Client: A phenylalanine on one of the target's helices sits among several of my minibinder's hydrophobic side chains. The target is a DUF7344 domain-containing protein from Halobacteriales.

Target sequence: MSGRTTGLAAWPSTADDADRLFAALGSASRREALAELGRRDDPAEVADLAASLAESTDRPDDADEVAVRLWHIDLPKLADLGLVTVDYGTRVAELTPDGRHAAAVTARHENGQ

Starting binder: SMFEELVEIFKELGGMSEEEAKSIVINAMKRFIVKVLKEAFGLGDEKEEKLEEAIDDMDDKDVIDFATKLAKNQ

The predicted pose of the binder on its target:
Amino acid sequence: MSGRTTGLAAWPSTADDADRLFAALGSASRREALAELGRRDDPAEVADLAASLAESTDRPDDADEVAVRLWHIDLPKLADLGLVTVDYGTRVAELTPDGRHAAAVTARHENGQ
Amino acid sequence: SMFEELVEIFKELGGMSEEEAKSIVINAMKRFIVKVLKEAFGLGDEKEEKLEEAIDDMDDKDVIDFATKLAKNQ
């Protein structure tokens, strides 16, 4: 531990942390969702997030399909890692401090492919 | 790349050196490859153990390439 308070206090040992992080962020679509949230200063409605992601991929996707995947798969996986919080009643997602750090890394590497 | 992104994320969130982060990500990729192939081919314990040995003997570049391709199907 580097002596700072972080969301990493909820992470298990190094091997288990690695496997959980890989399972969540091994998906290009989940990394893109994280980066899009990082481009925003405010919490994002899932529908708005999905619309932005549908436009930003190499091929146009159906925004409704992206929203379904975000709501049922991608955001829950990011939340399990402590990278986002999701408000069920408003359908709004927001980065945690750890999520903002990860999003900055992901955004930087999106252009370095 | 997925590998470079994950390495930097581990450095930032895990508070570790780049060398430590690279090693951890490579090993996670190896475990992921084994898990995917075991499930895809229904491997028993003996065949899984032989697979693990084969994957462990791959150089890092091939592990990264293979794991990245497999992850696109997640």

Consultant: That is the target's Phe22, met by the binder's Met2 and Leu6 on helix 1 and Met29 and Phe32 on helix 2. All structures here are modelled, and every effect on binding is computed from them rather than measured.

Client: The first candidate has Glu5Tyr and Ile9Asp, on helix 1. Glu5 forms a salt bridge with target Arg31, while Ile9 lies against target Leu21, Leu25, Ala102 and Val105.

Consultant: Predicted affinity decreases, and the binder cannot be placed reliably. Burying a carboxylate among hydrophobic residues is probably costly, as is losing the salt bridge, but the effects can't be separated.

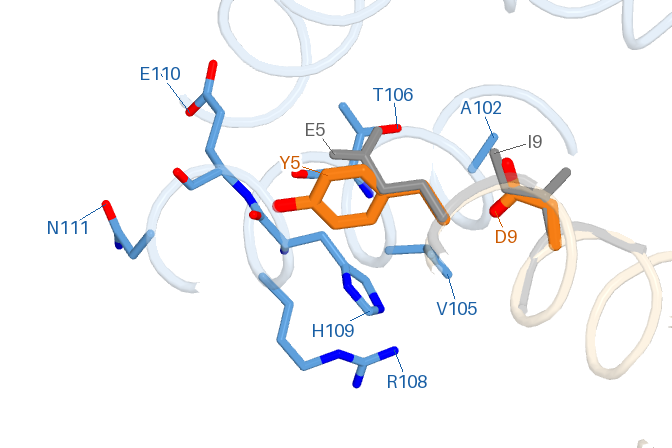
Ile9Asp and Glu5Tyr near target Ala102, Val105 and His109, with old side chains gray, new ones orange and target residues blue. In every panel, a dashed line is a polar contact in that particular model; the text goes by what most predictions agree on, which may be fewer bonds.

Client: What about Leu13Glu with Ile24Met? Leu13, on helix 1, touches target Leu8, Trp11 and Asp98; Ile24, on helix 2, grazes target Ala18.

Consultant: Predicted affinity increases greatly, making this the best design so far. The binder shifts, and Glu13 meets target Val105, forms a salt bridge with Arg108 and hydrogen-bonds to His109. Met24 lies along target Thr14, Ala15 and Ala18. Both the charge pairing and the added packing may contribute.

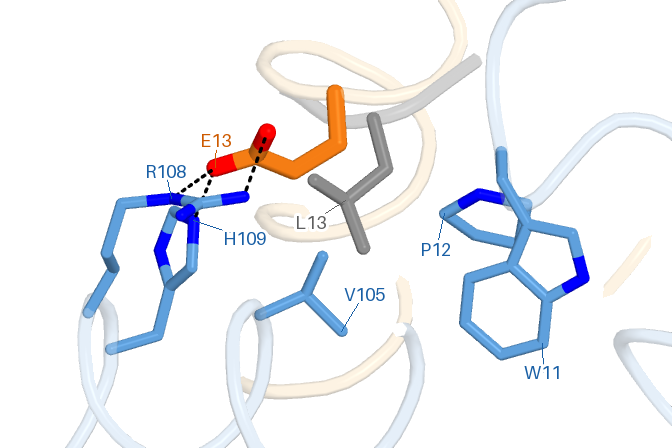
Leu13Glu with target Trp11, Val105, Arg108 and His109.

Client: Building on that, take Leu6Val and Arg31Phe. Leu6 touches target Leu21 and Phe22, and the binder's own Arg31, on helix 2, pairs with target Asp19.

Consultant: This is computed to be strongly unfavorable, with no dependable binding geometry. Valine may be too short for the hydrophobic patch, and phenylalanine offers the aspartate no countercharge.

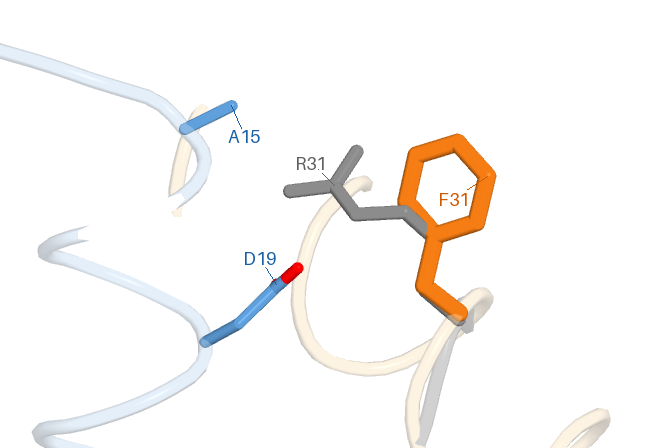
Binder Arg31Phe beside target Ala15 and Asp19.

Client: And Glu8Lys with Phe32Ile? Glu8, on helix 1, brushes target His109; Phe32 rests against target Phe22 and Ala23.

Consultant: The candidate underperforms in silico. Lys8 makes fuller contact with His109, while Ile32 keeps Phe22 but loses Ala23. The smaller side chain probably covers this surface less well, though the charge reversal could also matter.

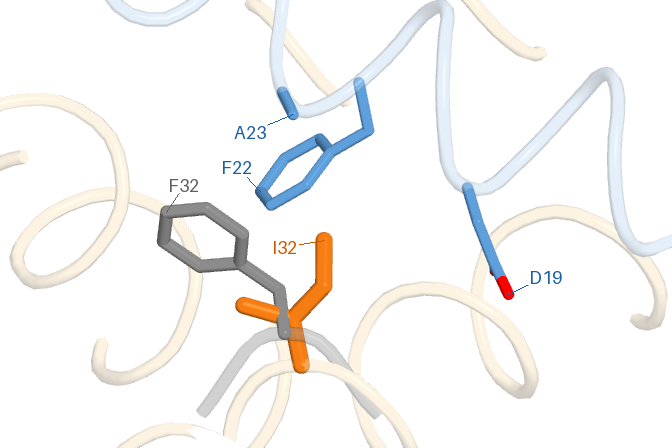
Phe32Ile beside target Phe22 and Ala23.

Client: Next are Glu4Tyr and Phe10Val, on helix 1. Glu4 has no consistent partner, and Phe10 touches target Pro12, Ser13 and Ala18.

Consultant: Predicted affinity decreases sharply. Tyr4 finds no partner either, and Val10 only skims target Pro12 and Leu21. The large ring seems necessary to span the target's loop and neighbouring helix.

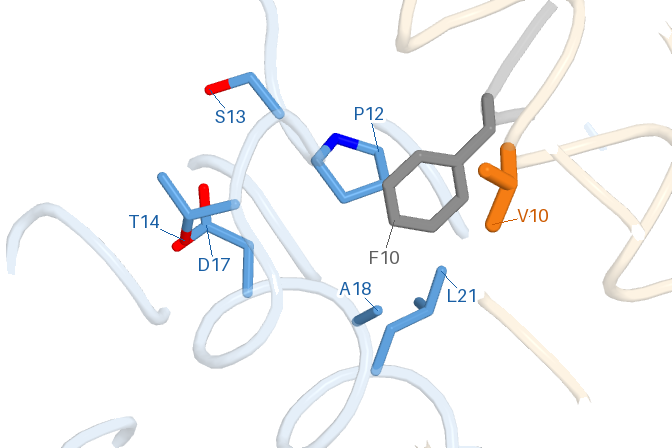
Phe10Val with target Pro12, Ser13, Ala18 and Leu21.

Client: Suppose Phe10Val comes with Ser1Ala instead? The binder's terminal Ser1 just reaches target Gln113.

Consultant: That also underperforms badly in silico, and its placement is uncertain. Neither candidate isolates Phe10Val, but the shared loss of the ring is the likeliest cause.

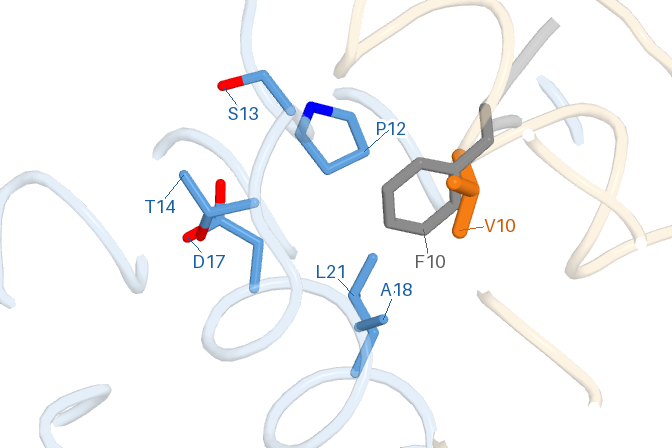
Phe10Val near target Pro12, Ser13 and Ala18.

Client: How about Glu8Gln and Met16Lys? Glu8 brushes target His109, and Met16, in the loop after helix 1, touches target Ser13.

Consultant: This outperforms in silico and becomes the best design so far, so both swaps carry forward. Lys16 keeps the Ser13 contact and adds a hydrogen bond to its backbone, while Gln8 still only brushes His109. That bond may secure the target's loop, although binder Met24 loses target Ala15 and Ala18. Both swaps also add net positive charge, which could suit this acidic target.

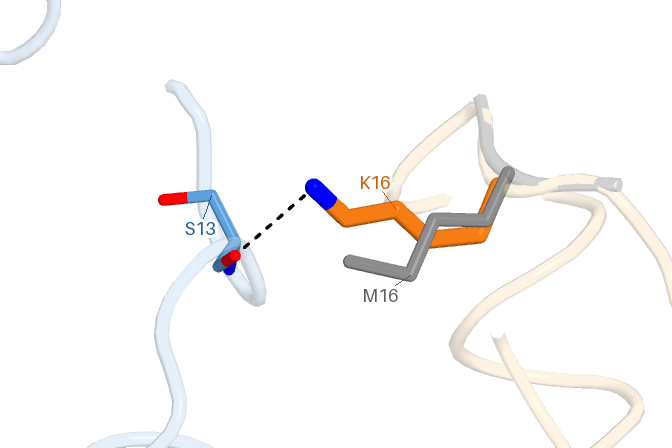
Met16Lys beside target Ser13.

Client: Now Glu5Ile and Glu13Met. Glu5 pairs with target Arg31; Glu13 engages target Val105, Arg108 and His109.

Consultant: Predicted affinity is essentially unchanged, so neither is kept. Ile5 contacts target Arg31, Thr106, His109 and Glu110, while Met13 turns toward target Trp11, Asp98, His101 and Ala102. The new packing may offset the lost salt bridges.

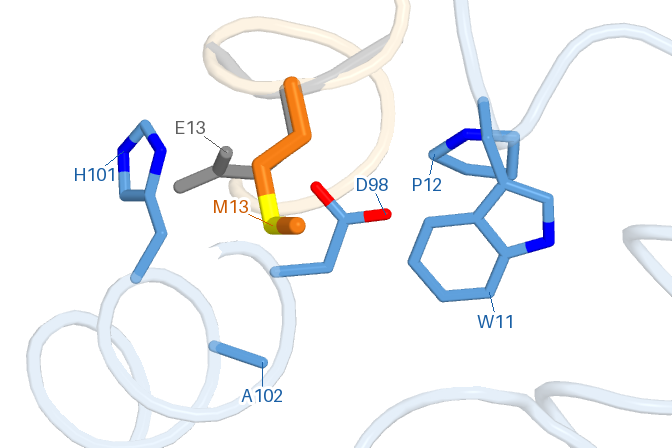
Glu13Met among target Trp11, Asp98, His101 and Ala102.

Client: What if Glu5Ile, removing that Arg31 pairing, comes with Lys72Arg? Lys72, on helix 4, grazes target Gly26.

Consultant: The pair is computed to be unfavorable. Ile5 touches target Thr106 and His109, and Arg72 has no lasting contact. Here the isoleucine's packing apparently falls short of replacing the salt bridge.

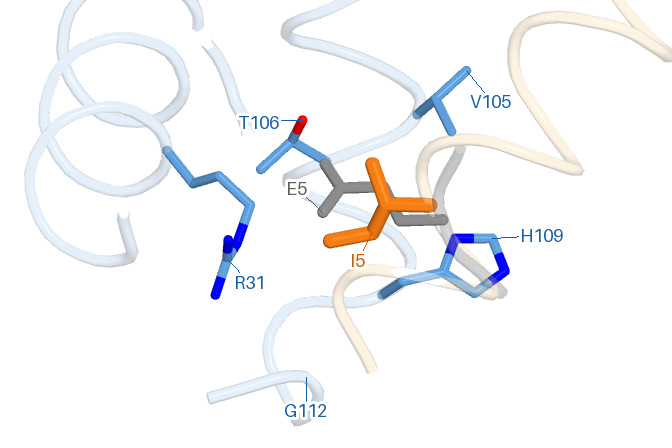
Glu5Ile with target Arg31, Thr106 and His109.

Client: And Glu13Met with Lys47Gln? Glu13 bonds to target Arg108 and His109, whereas Lys47, on helix 3, has no regular target contact.

Consultant: Predicted affinity decreases. Met13 moves to target Trp11, His101 and Ala102, and Gln47 stays unengaged. Losing the glutamate's polar interactions is the probable cost.

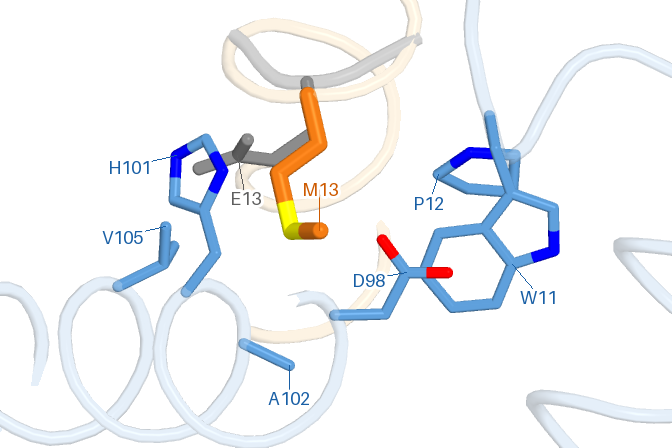
Glu13Met near target Trp11, His101 and Ala102.

Client: Consider Glu5Ile with Ile9Leu. Glu5 has its bridge to target Arg31, and Ile9 now touches target Pro12, Val105 and His109.

Consultant: In silico, it underperforms by a wide margin. Ile5 meets target Thr106 and His109, Leu9 meets target Ala102 and Val105, and target Arg108 pairs with binder Glu12 in place of Glu13. Leucine's different branching may disturb how helix 1 sits.

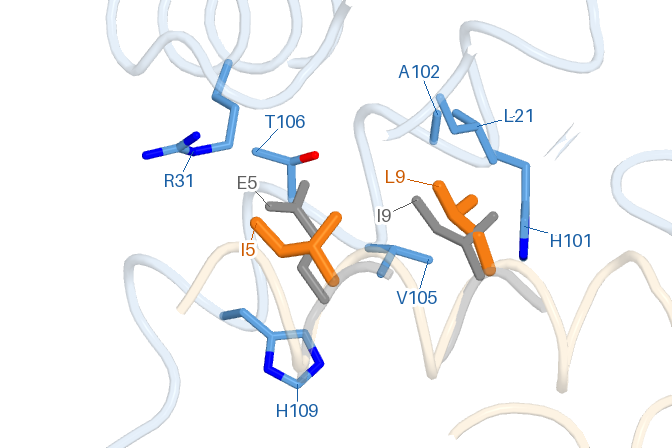
Ile9Leu and Glu5Ile with target Arg31, Ala102, Val105 and His109.

Client: How does Glu5Ile fare with Lys61Gln? Unlike the salt-bridged Glu5, Lys61 on helix 4 has no stable target partner.

Consultant: There is a large decrease in predicted affinity. Ile5 again touches target Thr106 and His109, while Gln61 gains nothing. The lost bridge may contribute, but the contacts don't explain why this fares worse than the pairing with Lys72Arg.

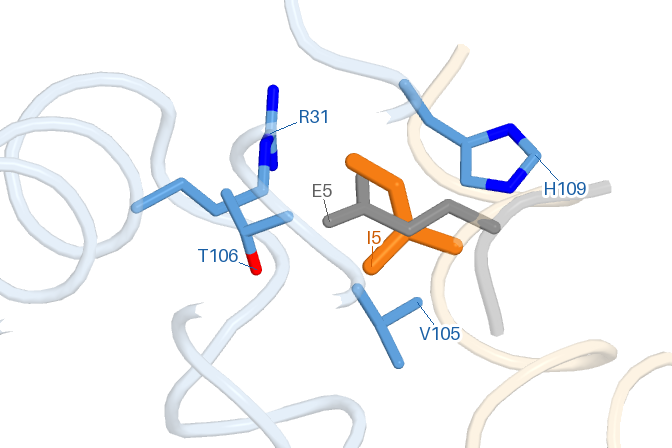
Glu5Ile near target Arg31, Val105, Thr106 and His109.

Client: Then Ile9Leu with Glu13Met? Both old residues touch target Val105 and His109, with Ile9 also reaching Pro12 and Glu13 reaching Arg108.

Consultant: Together they are computed to be highly unfavorable. The binder shifts, Leu9 meets target Ala102 and Val105, and Met13 settles near target Trp11. Both lose His109. The drop exceeds that of Glu13Met with Lys47Gln, again suggesting that shape matters at binder position 9.

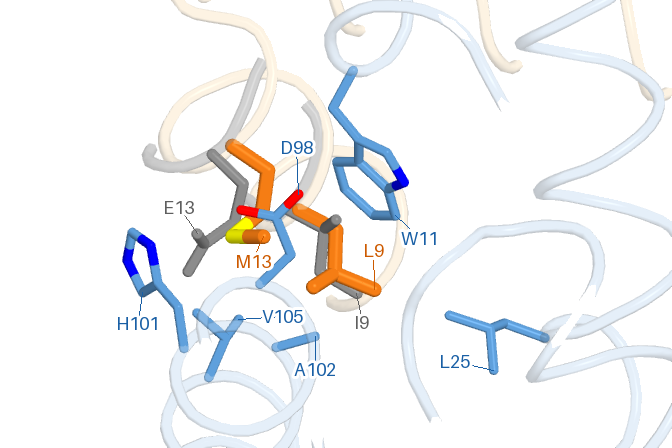
Glu13Met and Ile9Leu with target Trp11, Ala102 and Val105.

Client: What of Gly14Ile and Ala28His? Gly14, on helix 1, lightly contacts target Pro12; Ala28, on helix 2, sits against target Ala18 and Asp19.

Consultant: Predicted affinity decreases steeply, and no trustworthy arrangement emerges. Both swaps put bulk where a tiny residue approaches the target, so crowding is plausible at either position.

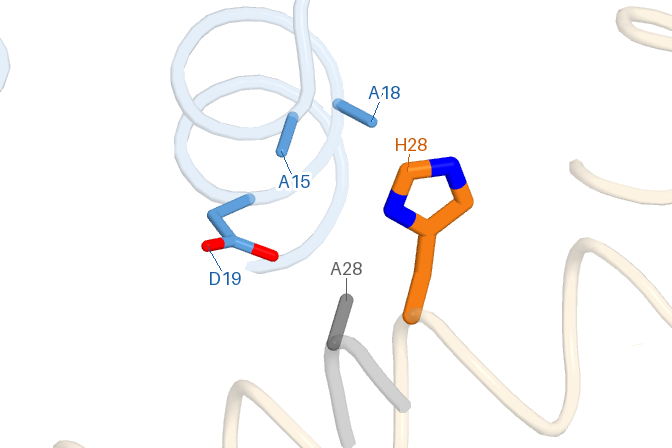
Ala28His beside target Ala15, Ala18 and Asp19.

Client: Take Phe32Trp and Ala71Ile. Phe32 touches target Phe22 and Ala23, and Ala71, on helix 4, touches target Phe22 and Gly26.

Consultant: This candidate underperforms severely in silico. Trp32 contacts Phe22 and Gly26 and hydrogen-bonds to Phe22's backbone, while Ile71 keeps only Phe22. The binder moves, and its Met2 loses target Phe22, Leu25 and Gly26. The extra bulk probably disrupts more than a new hydrogen bond can repay.

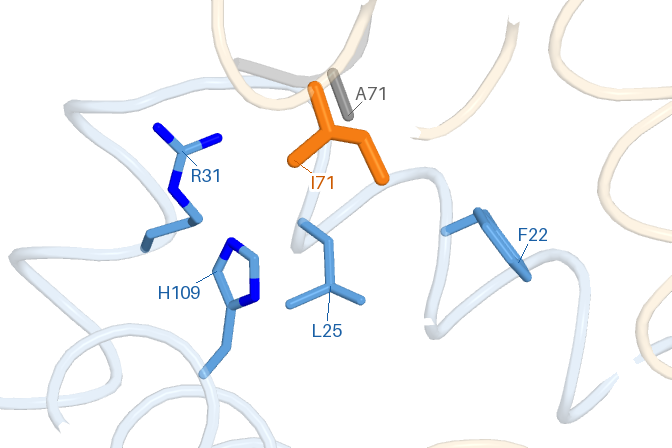
Ala71Ile with target Phe22 and Leu25.

Client: And Gln8Ile with Met24Trp? Gln8 skims target His109, and Met24 touches target Thr14.

Consultant: The combination is computed to be unfavorable. Ile8 rests on His109 and Trp24 spreads over target Ser13, Thr14 and Ala15, but binder Phe10 and Lys16 lose Ser13, hydrogen bond included. The indole may displace more useful contacts with that loop.

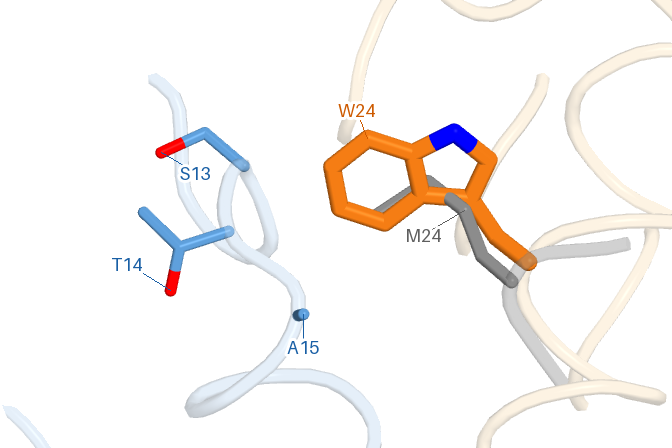
Met24Trp beside target Ser13, Thr14 and Ala15.

Client: What happens with Leu6Val and Phe10Gln? Leu6 meets target Leu21 and Phe22; Phe10 meets target Pro12, Ser13 and Ala18.

Consultant: Predicted affinity decreases markedly, leaving the binder's position unresolved. Shortening one side chain and making the other polar probably erodes helix 1's hydrophobic face, consistent with the earlier swaps at both positions.

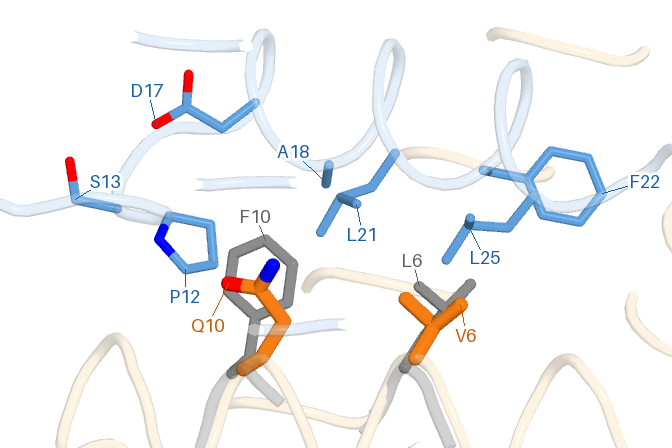
Phe10Gln and Leu6Val with target Pro12, Ala18, Leu21 and Phe22.

Client: And Lys16Asn with Gln74Ile? Lys16 hydrogen-bonds to target Ser13, and the terminal Gln74 has glancing contacts with target Arg30, Ile73 and Lys77.

Consultant: These are computed to be very unfavorable, with no reliable placement. Asparagine may be too short to reach Ser13's backbone, but an effect of Ile74 can't be excluded.

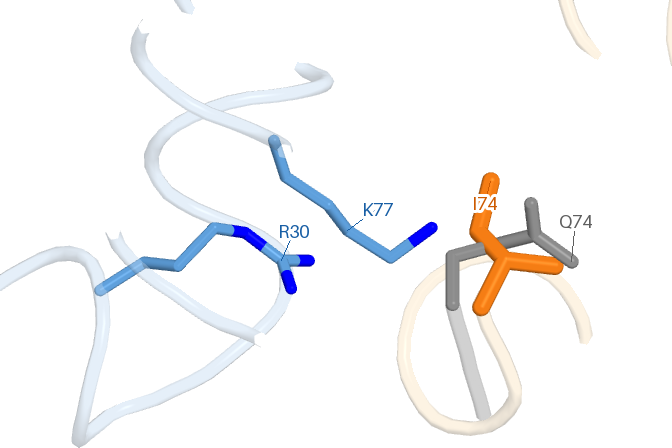
Gln74Ile near target Arg30 and Lys77.

Client: Which design comes out best overall?

Consultant: The one carrying Glu8Gln, Leu13Glu, Met16Lys and Ile24Met. It far outperforms the start in silico, and its interface is modelled with confidence.

Final binder: SMFEELVQIFKEEGGKSEEEAKSMVINAMKRFIVKVLKEAFGLGDEKEEKLEEAIDDMDDKDVIDFATKLAKNQ

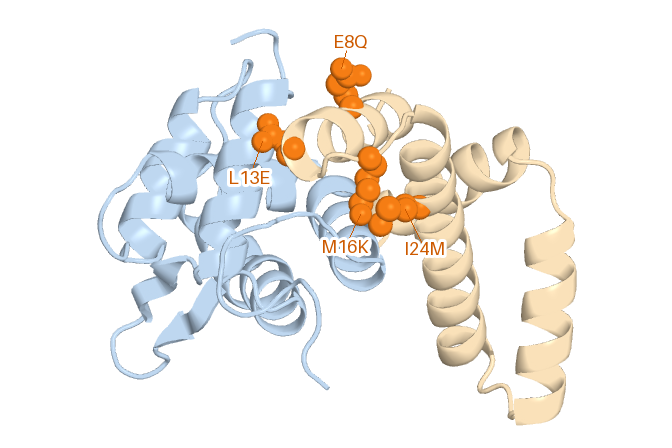
The whole final complex, with the target pale blue, the binder pale orange and side chains that differ from the start as orange spheres.

Client: So what does this target want from a binder?

Consultant: The predictions favor a close hydrophobic fit around target Phe22, supplied by binder Met2, Leu6, Met29 and Phe32, with small alanines at 67 and 71. Elsewhere on the binder they favor a beta-branched isoleucine at 9, an aromatic ring at 10 and small residues at 14 and 28.

Around that core, they favor matched polar partners: binder Glu5 with target Arg31, binder Glu13 with target Arg108 and His109, and binder Arg31 with target Asp19. Long, flexible Lys16 and Met24 appear to suit the target's loop at Ser13 and Thr14.

They disfavor charge or altered branching at binder position 9, shrinking 6, 10 or 32, and adding bulk near target Phe22 or that loop. Trading salt bridges for hydrophobic contact at best breaks even. Because the swaps come in pairs, each single-position preference remains an inference.